A phenylalanine in a loop lies at the heart of this site on the DUF2922 domain-containing protein from Dictyoglomus, where three side chains of a starting nanobody gather around it. Every structure and every effect on binding described here is a computational prediction, not a measurement.

Target: MATYSSRRYIRMIFKDSGGSNFTIRVPEPKDNITEQEILNAMDIIISQNIFQGRSGDLVEKVDARVIETNISDYYD

Starting nanobody: EVQLVESGGGLVQPGRSLTLSCAASGFPVSTYPVGWYRQAPGKQRELVAAIYLRMISDADSVKGRFTISRDNAKNSIYLQMNSLRPEDTALYYCAARDVSTKKTYWGQGTQVTVSS

Structure prediction before any mutation:
Amino acid sequence: MATYSSRRYIRMIFKDSGGSNFTIRVPEPKDNITEQEILNAMDIIISQNIFQGRSGDLVEKVDARVIETNISDYYD
Amino acid sequence: EVQLVESGGGLVQPGRSLTLSCAASGFPVSTYPVGWYRQAPGKQRELVAAIYLRMISDADSVKGRFTISRDNAKNSIYLQMNSLRPEDTALYYCAARDVSTKKTYWGQGTQVTVSS
């Protein structure tokens, strides 16, 4: 079975109204994604109630990062 | 009319795997927020995993063990559950969110019991 994992993904962390964390991941973001584009997407997720947290609606942006995993060839 | 029908639950031994299926009708799974929730007796219902467009969320307690997926052609979503533990025992629900009305549609649930 072939496995393929993204080298980059966006990690967005929210707080719901009851204080619990809620994490969303987006694999393979566009190469030029900006912090502001990520924050704007998070605002839409909150305002449209797209996801519902364990303790209520998402109400707060906690963190936004692009995570990059570097795979190095150590056998050259 | 929106319907969600779960299947695939059952009794399994710890460490084994199980695949849950949810057949959706009345909306496309490709464009709606859809996911799996679970509720154990005496506990709050909690998100297990959800997918919307390219966005994926999963609970920390199942990270690395459970994988949500969807098949747009069959209008279905799945939950692959690996390395099952007794604490995964719960009634598992498929859910879909209608963002425009802010209504969540729920299936009837499928029981997963992890025990020796």

Numbering runs sequentially along each chain, without an antibody scheme. That phenylalanine is target Phe51, and its partners are Ala50, Tyr52 and Met55 in the binder's CDR2. The same CDR follows the target strand from Phe22 to Pro27, while CDR1 touches target Ile50 and CDR3 reaches target Gln48 and Asn49. Each round makes one or two swaps in the parent sequence, meaning the best binder so far.

Problem: What happens when Ile56Val in CDR2 is combined with Arg97Pro in CDR3?

Solution: A large predicted loss. In the parent, Ile56 shares a backbone hydrogen bond with target Arg25, and Arg97 bonds to the backbone of target Asn49. The variant cannot be placed reliably on the target, and the effects of the two swaps cannot be separated.

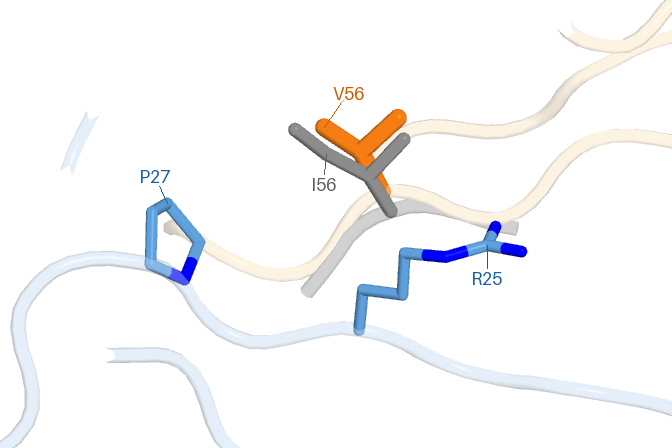
Ile56Val is overlaid on the parent's pose, with the old side chain gray, the new one orange, and target Arg25 and Pro27 blue. Each close-up shows one of several predicted models, with close polar atoms joined by dashes; the text goes by what most predictions agree on, which may be fewer bonds.

Problem: How does Lys102Arg in CDR3 fare?

Solution: It is predicted to improve binding. Lysine only grazes target Ser47 and Asn49, whereas arginine hydrogen-bonds to the Ser47 backbone and rests against Asn49. Binder Arg97 also gains a hydrogen bond to Asn49. The broad guanidinium group probably offers better-placed donors while keeping the charge. Arg102 joins the parent sequence.

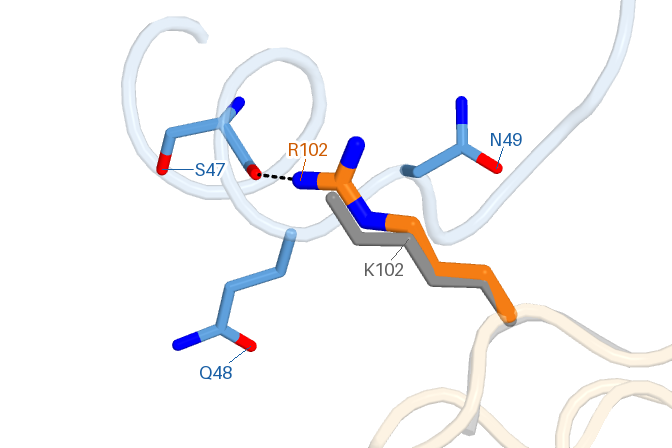
Lys102Arg is shown beside target Ser47, Gln48 and Asn49.

Problem: What does Met55Trp do in CDR2?

Solution: The variant underperforms badly in silico. Methionine nestles among target Ile24, Val26, Ile45 and Phe51. Tryptophan keeps these partners and adds Ile50, while binder Ile56 gains target Pro27 and binder Arg54 loses target Val26. The rigid ring may disturb this parent's loop, but the contacts do not explain so large a loss.

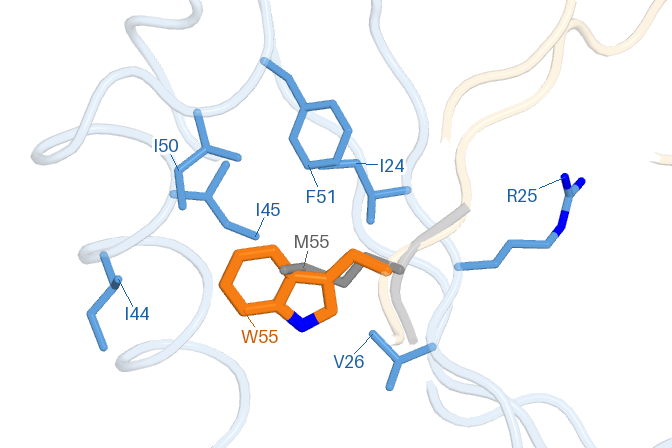
Met55Trp appears among target Ile24, Val26, Ile45, Ile50 and Phe51.

Problem: What should we expect from Arg54Ile in CDR2 together with Arg97Leu?

Solution: The pair is predicted to be strongly deleterious. Arg54 hydrogen-bonds to the backbone of target Pro27 and Glu28, and Arg97 to target Asn49. Hydrocarbon side chains cannot make such bonds, which may be why no convincing complex emerges, though either swap could be responsible.

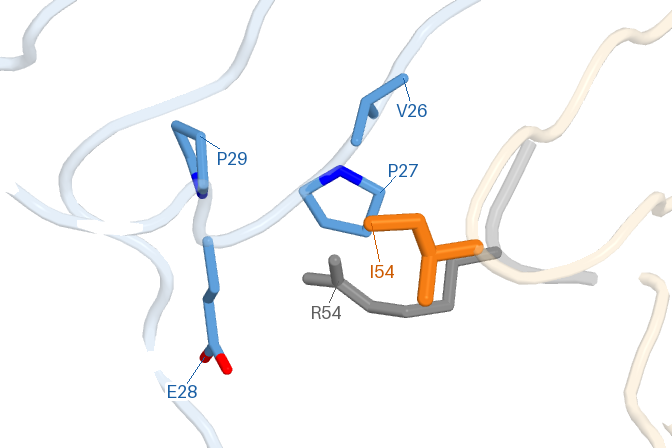
Arg54Ile is drawn with target Val26, Pro27, Glu28 and Pro29.

Problem: And Arg54Lys by itself?

Solution: This variant is predicted to bind more weakly. Arginine lies against target Val26 while bonding to the neighbouring backbone, but lysine merely brushes target Arg25, Val26 and Pro27. Since both are positive, arginine's reach and hydrogen-bonding geometry appear to matter beyond its charge.

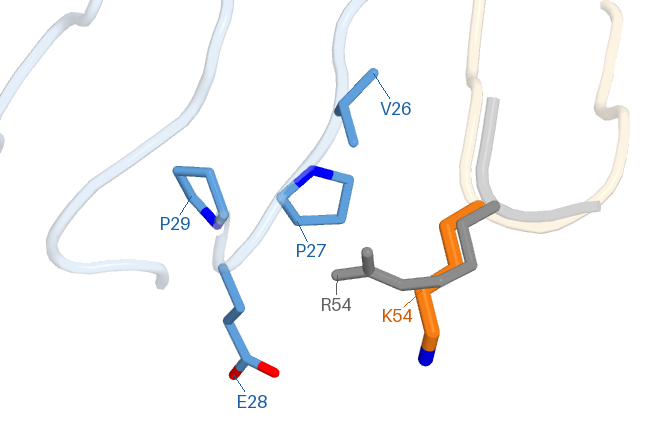
Arg54Lys faces the target stretch from Val26 to Pro29.

Problem: Where does Ala50Trp in CDR2 leave the design?

Solution: With a large predicted loss. Both side chains touch target Phe51, so the contacts alone give no explanation. One possibility is that an indole is hard to accommodate where a methyl group sits.

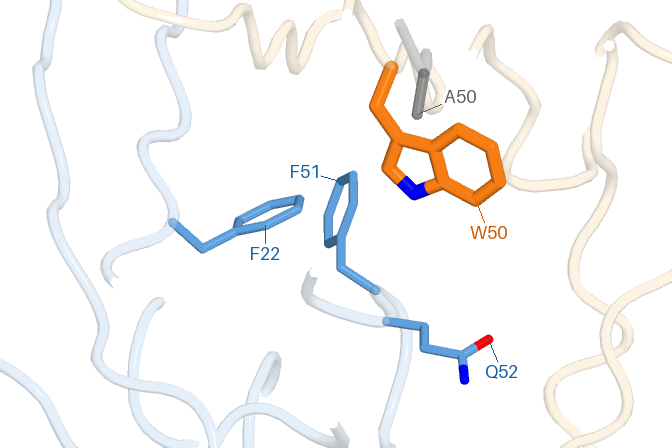
Ala50Trp is shown near target Phe22, Phe51 and Gln52.

Problem: What comes of pairing Pro28Thr in CDR1 with Ser57Thr in CDR2?

Solution: The variant outperforms the parent in silico. Position 28 has no persistent target contact before or after. Thr57 preserves serine's contact with target Phe22 and its hydrogen bond to the Thr23 backbone, and also reaches Ile24 and Phe51. Binder Ile56 picks up target Pro27. Threonine's extra methyl is a plausible contributor, but neither swap is tested alone. Both are carried forward.

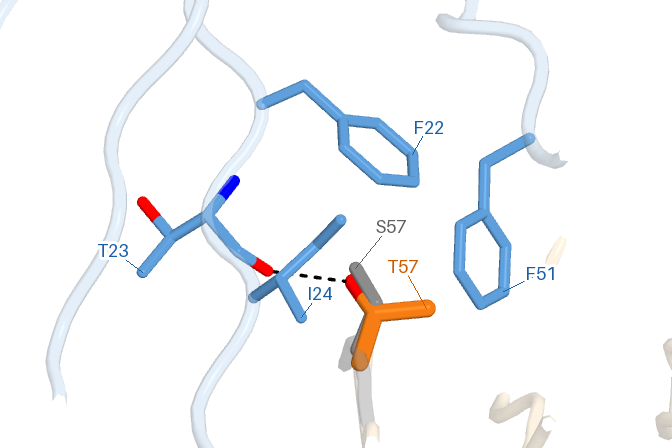
Ser57Thr lies alongside target Phe22, Thr23, Ile24 and Phe51.

Problem: How does Met55Trp behave in this updated parent sequence?

Solution: Here it is predicted to be roughly neutral. Tryptophan retains target Ile24, Ile45 and Phe51 and trades Val26 for Ala41 and Ile50, while binder Arg54 again loses Val26. The ring seems to settle differently, suggesting that its cost depends on the surrounding sequence. Met55 stays.

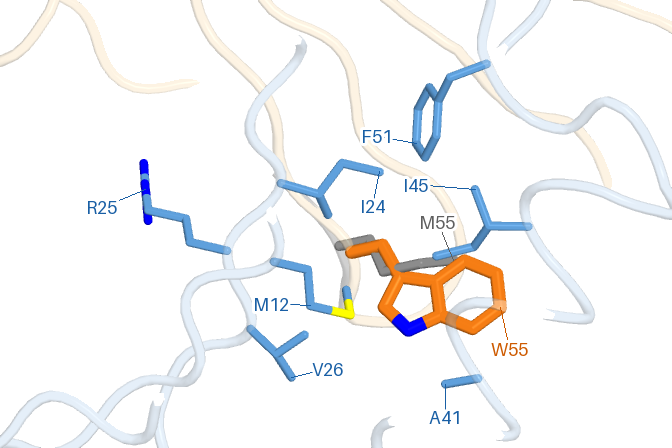
Met55Trp is surrounded by target residues including Ile24, Val26, Ala41, Ile45 and Phe51.

Problem: What is the effect of Pro33Asn in CDR1?

Solution: A predicted gain. Proline simply leans on target Ile50, whereas asparagine hydrogen-bonds to that residue's backbone and touches Phe51. Binder Met55 gains target Ile50, and binder Ala50 loses Phe51. The amide probably helps by satisfying a polar backbone group amid greasy side chains. Asn33 enters the parent sequence.

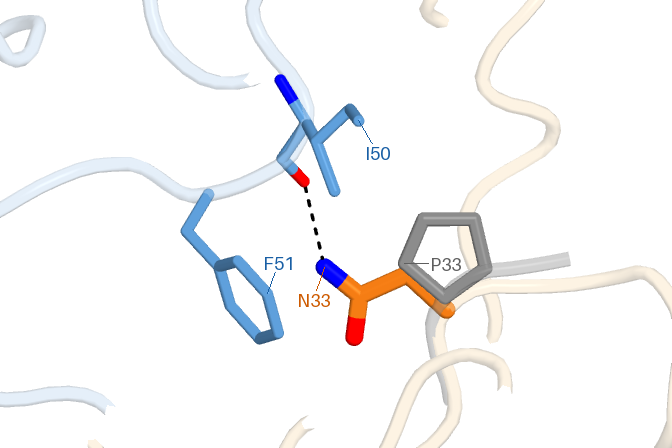
Pro33Asn is shown next to target Ile50 and Phe51.

Problem: What about Asn33Phe at the same position?

Solution: It is predicted to impair binding. The ring touches target Phe51 but cannot bond to the Ile50 backbone, a likely source of the loss. Elsewhere, binder Met55 loses Ile50, Arg97 exchanges a bond to target Asn49 for one to the Ile50 backbone, and Arg102 gains one to the backbone of target Gln48.

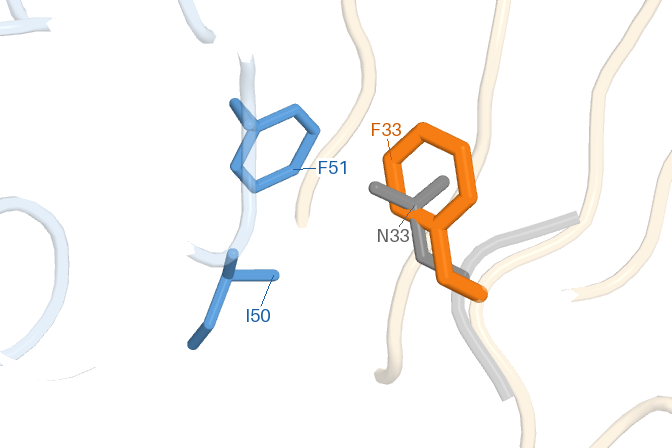
Asn33Phe appears with target Ile50 and Phe51.

Problem: How do Tyr52Arg and Ile56Leu fare together in CDR2?

Solution: The variant is predicted to bind much more weakly. Arginine still meets target Ile50 and Phe51. Leucine keeps the backbone bond to target Arg25 and the contact with Pro27 but no longer lies against Arg25, and binder Arg97 loses a bond to target Asn49. A charge against hydrophobic residues may be costly, although this round cannot isolate it.

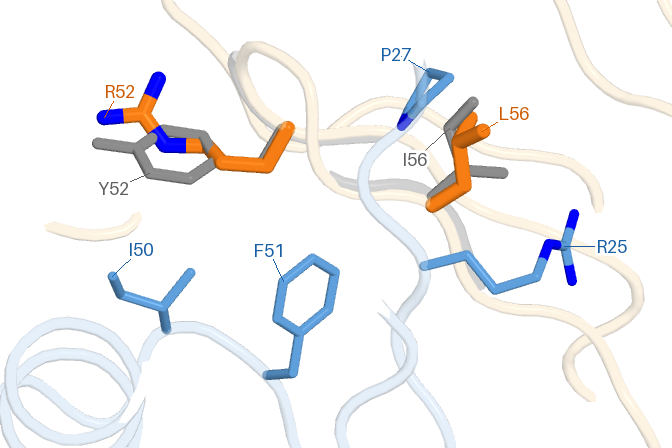
Ile56Leu and Tyr52Arg are drawn with target Arg25, Pro27, Ile50 and Phe51.

Problem: What does Tyr52Trp change?

Solution: Predicted binding is about the same. Tryptophan covers target Ile50 and Phe51 as tyrosine does, though binder Met55 loses Ile50. Either aromatic face appears to suit this patch, and the parent keeps Tyr52.

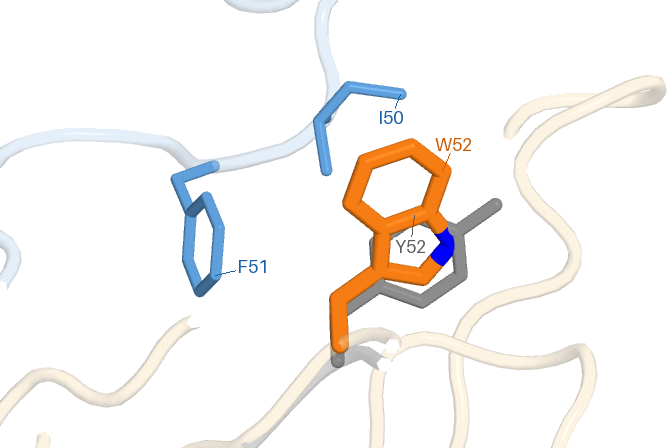
Tyr52Trp sits beside target Ile50 and Phe51.

Problem: What happens with Arg97Leu alone?

Solution: The design underperforms in silico. Arginine bonds to both the backbone and side chain of target Asn49 and rests on Gln52, while leucine only skims target Ile50. Binder Arg102 gains a bond to the Asn49 backbone, apparently too little to compensate.

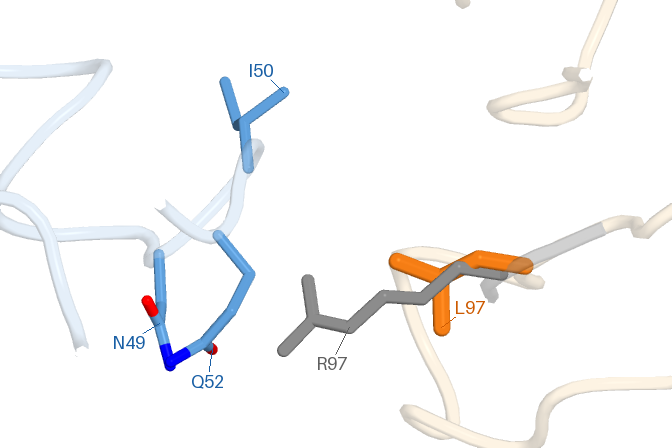
Arg97Leu is shown with target Asn49, Ile50 and Gln52.

Problem: And how does Arg97Asp compare with the parent?

Solution: It is predicted to be deleterious. Aspartate makes no lasting target contact, and binder Val99 and Arg102 lose their packing with target Ile50 and Asn49, respectively. Polarity alone seems insufficient, as a short acid has neither arginine's reach nor its donors.

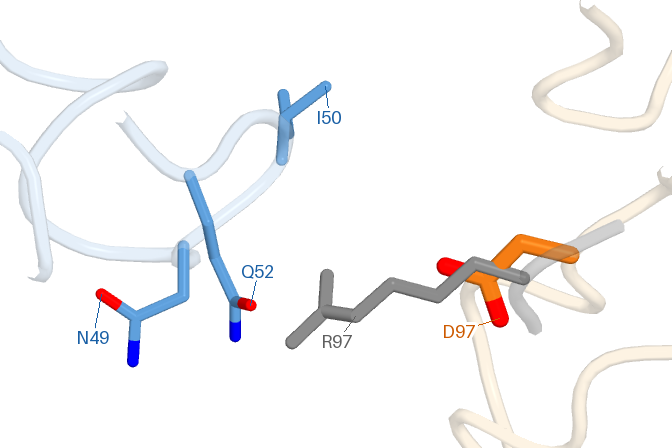
Arg97Asp is pictured near target Asn49, Ile50 and Gln52.

Problem: What follows from Thr57His in CDR2?

Solution: No clear predicted change. Histidine keeps the contact with target Phe22 and the bond to the Thr23 backbone. It gives up target Phe51, which binder Ala50 regains, so the changes may balance. Thr57 remains.

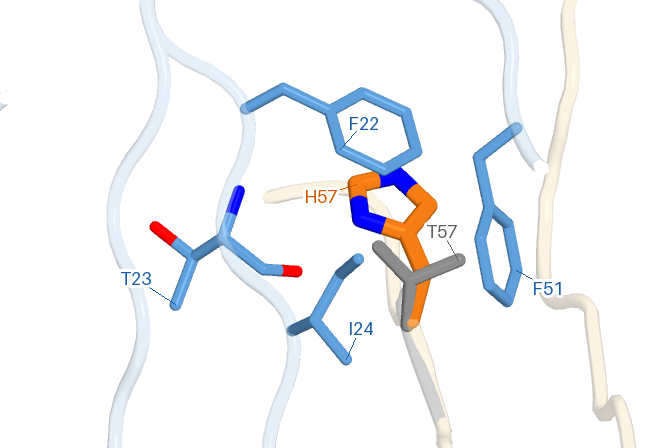
Thr57His appears beside target Phe22, Thr23, Ile24 and Phe51.

Problem: How does the design respond to Tyr52Gln?

Solution: The swap is predicted to impair binding severely. No dependable pose is found, so there are no new contacts to inspect. A flexible, polar amide is presumably a poor substitute for the ring covering target Ile50 and Phe51.

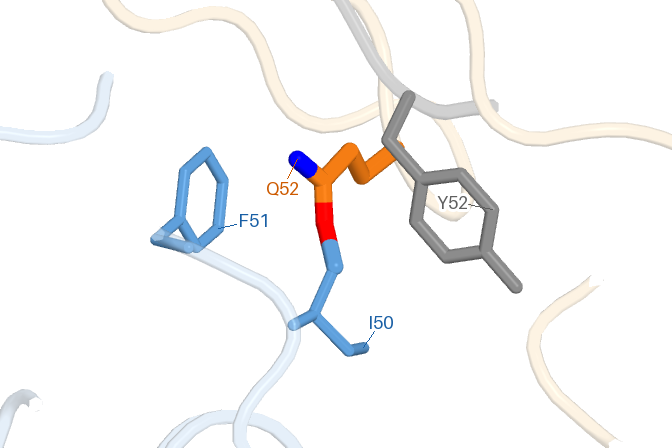
Tyr52Gln is drawn with target Ile50 and Phe51.

Problem: What would you expect of Met55Ile?

Solution: It brings a large predicted loss. Methionine touches target Ile24, Val26, Ile45, Ile50 and Phe51, whereas the variant's placement is uncertain. Isoleucine is also hydrophobic, but it is shorter and branches near the backbone, so it may not reach into this cluster as methionine and tryptophan do.

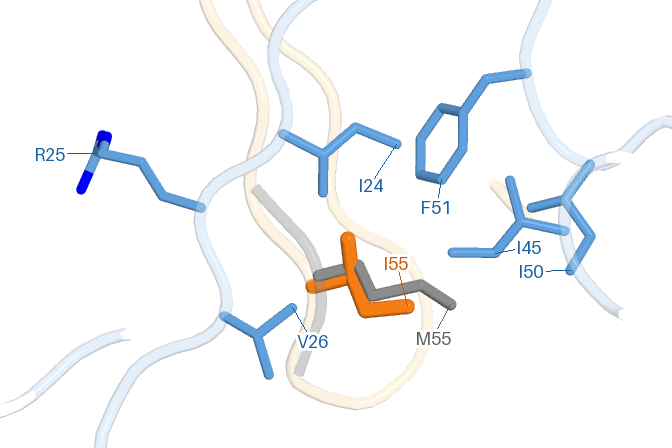
Met55Ile is shown amid target Ile24, Val26, Ile45, Ile50 and Phe51.

Problem: How does Asn33Ile turn out in CDR1?

Solution: The variant is predicted to bind more weakly. Isoleucine touches target Ile50 and Phe51 but lacks the backbone bond. Binder Arg97 again shifts a bond from target Asn49 to Ile50, and binder Val99 loses Ile50. Proline, phenylalanine and isoleucine all trail asparagine, which points to the value of its hydrogen bond.

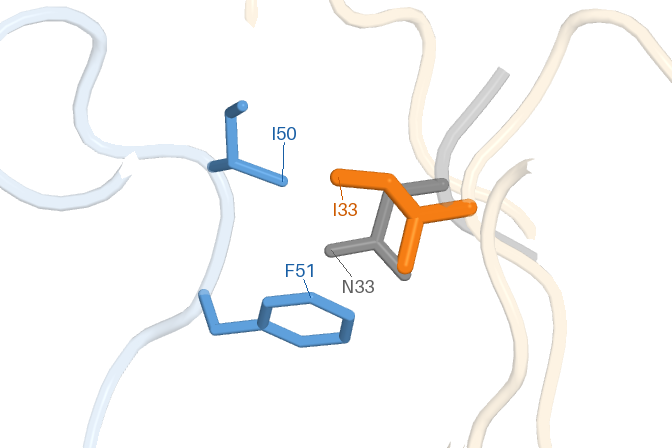
Asn33Ile lies next to target Ile50 and Phe51.

Problem: What results from Thr57Val combined with Arg97Thr?

Solution: A predicted loss. Valine contacts target Phe22, Ile24 and Phe51 but has no hydroxyl for the Thr23 backbone, and Thr97 gives up arginine's hold on target Asn49 and Gln52. Binder Met55 loses target Val26 and Val99 loses Ile50, although Arg102 gains a bond to the backbone of target Gln48. Both swaps remove hydrogen bonds, so either may contribute.

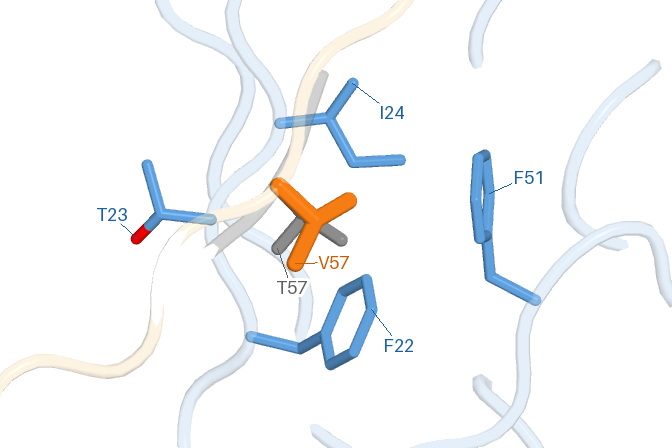
Thr57Val is pictured with target Phe22, Thr23, Ile24 and Phe51.

The best design overall carries Pro28Thr, Pro33Asn, Ser57Thr and Lys102Arg, and is predicted to bind much more tightly than the starting nanobody, with a confidently modelled interface.

Final nanobody: EVQLVESGGGLVQPGRSLTLSCAASGFTVSTYNVGWYRQAPGKQRELVAAIYLRMITDADSVKGRFTISRDNAKNSIYLQMNSLRPEDTALYYCAARDVSTRKTYWGQGTQVTVSS

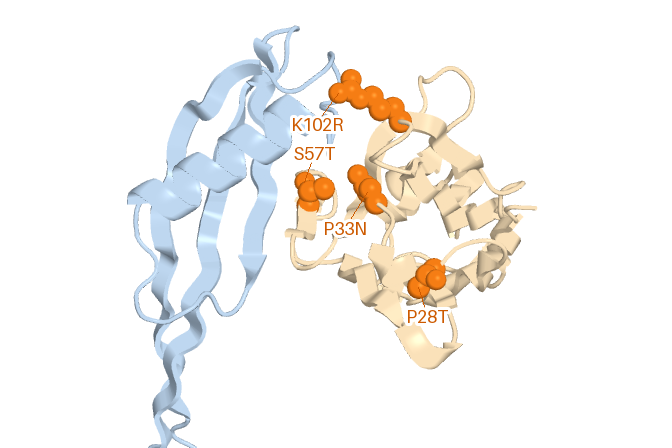
The whole final complex shows the target in pale blue and the binder in pale orange, with side chains that differ from the start as orange spheres.

So what does this target want from a binder? The predictions favor hydrophobic cover for target Phe51, Ile50 and their neighbours, supplied by an aromatic ring at binder position 52 and a long, flexible methionine at 55. Tryptophan at 55 is tolerated in only one of the two backgrounds tried.

Around that core, they favor side chains that hydrogen-bond to the target's backbone: asparagine at 33 for Ile50, arginine at 54 for Pro27 and Glu28, threonine or histidine at 57 for Thr23, and arginine at 97 for Asn49. Arginine is also preferred to lysine at 102, beside Asn49. The final model retains binder Ile56's backbone pairing and Asp58's salt bridge with target Arg25, along with framework Leu47 against target Phe22, though no round isolates their worth.

The predictions argue against tryptophan at binder position 50, a nonaromatic polar residue at 52, isoleucine at 55, hydrophobic side chains at 33, and shorter replacements for the arginines at 54 and 97.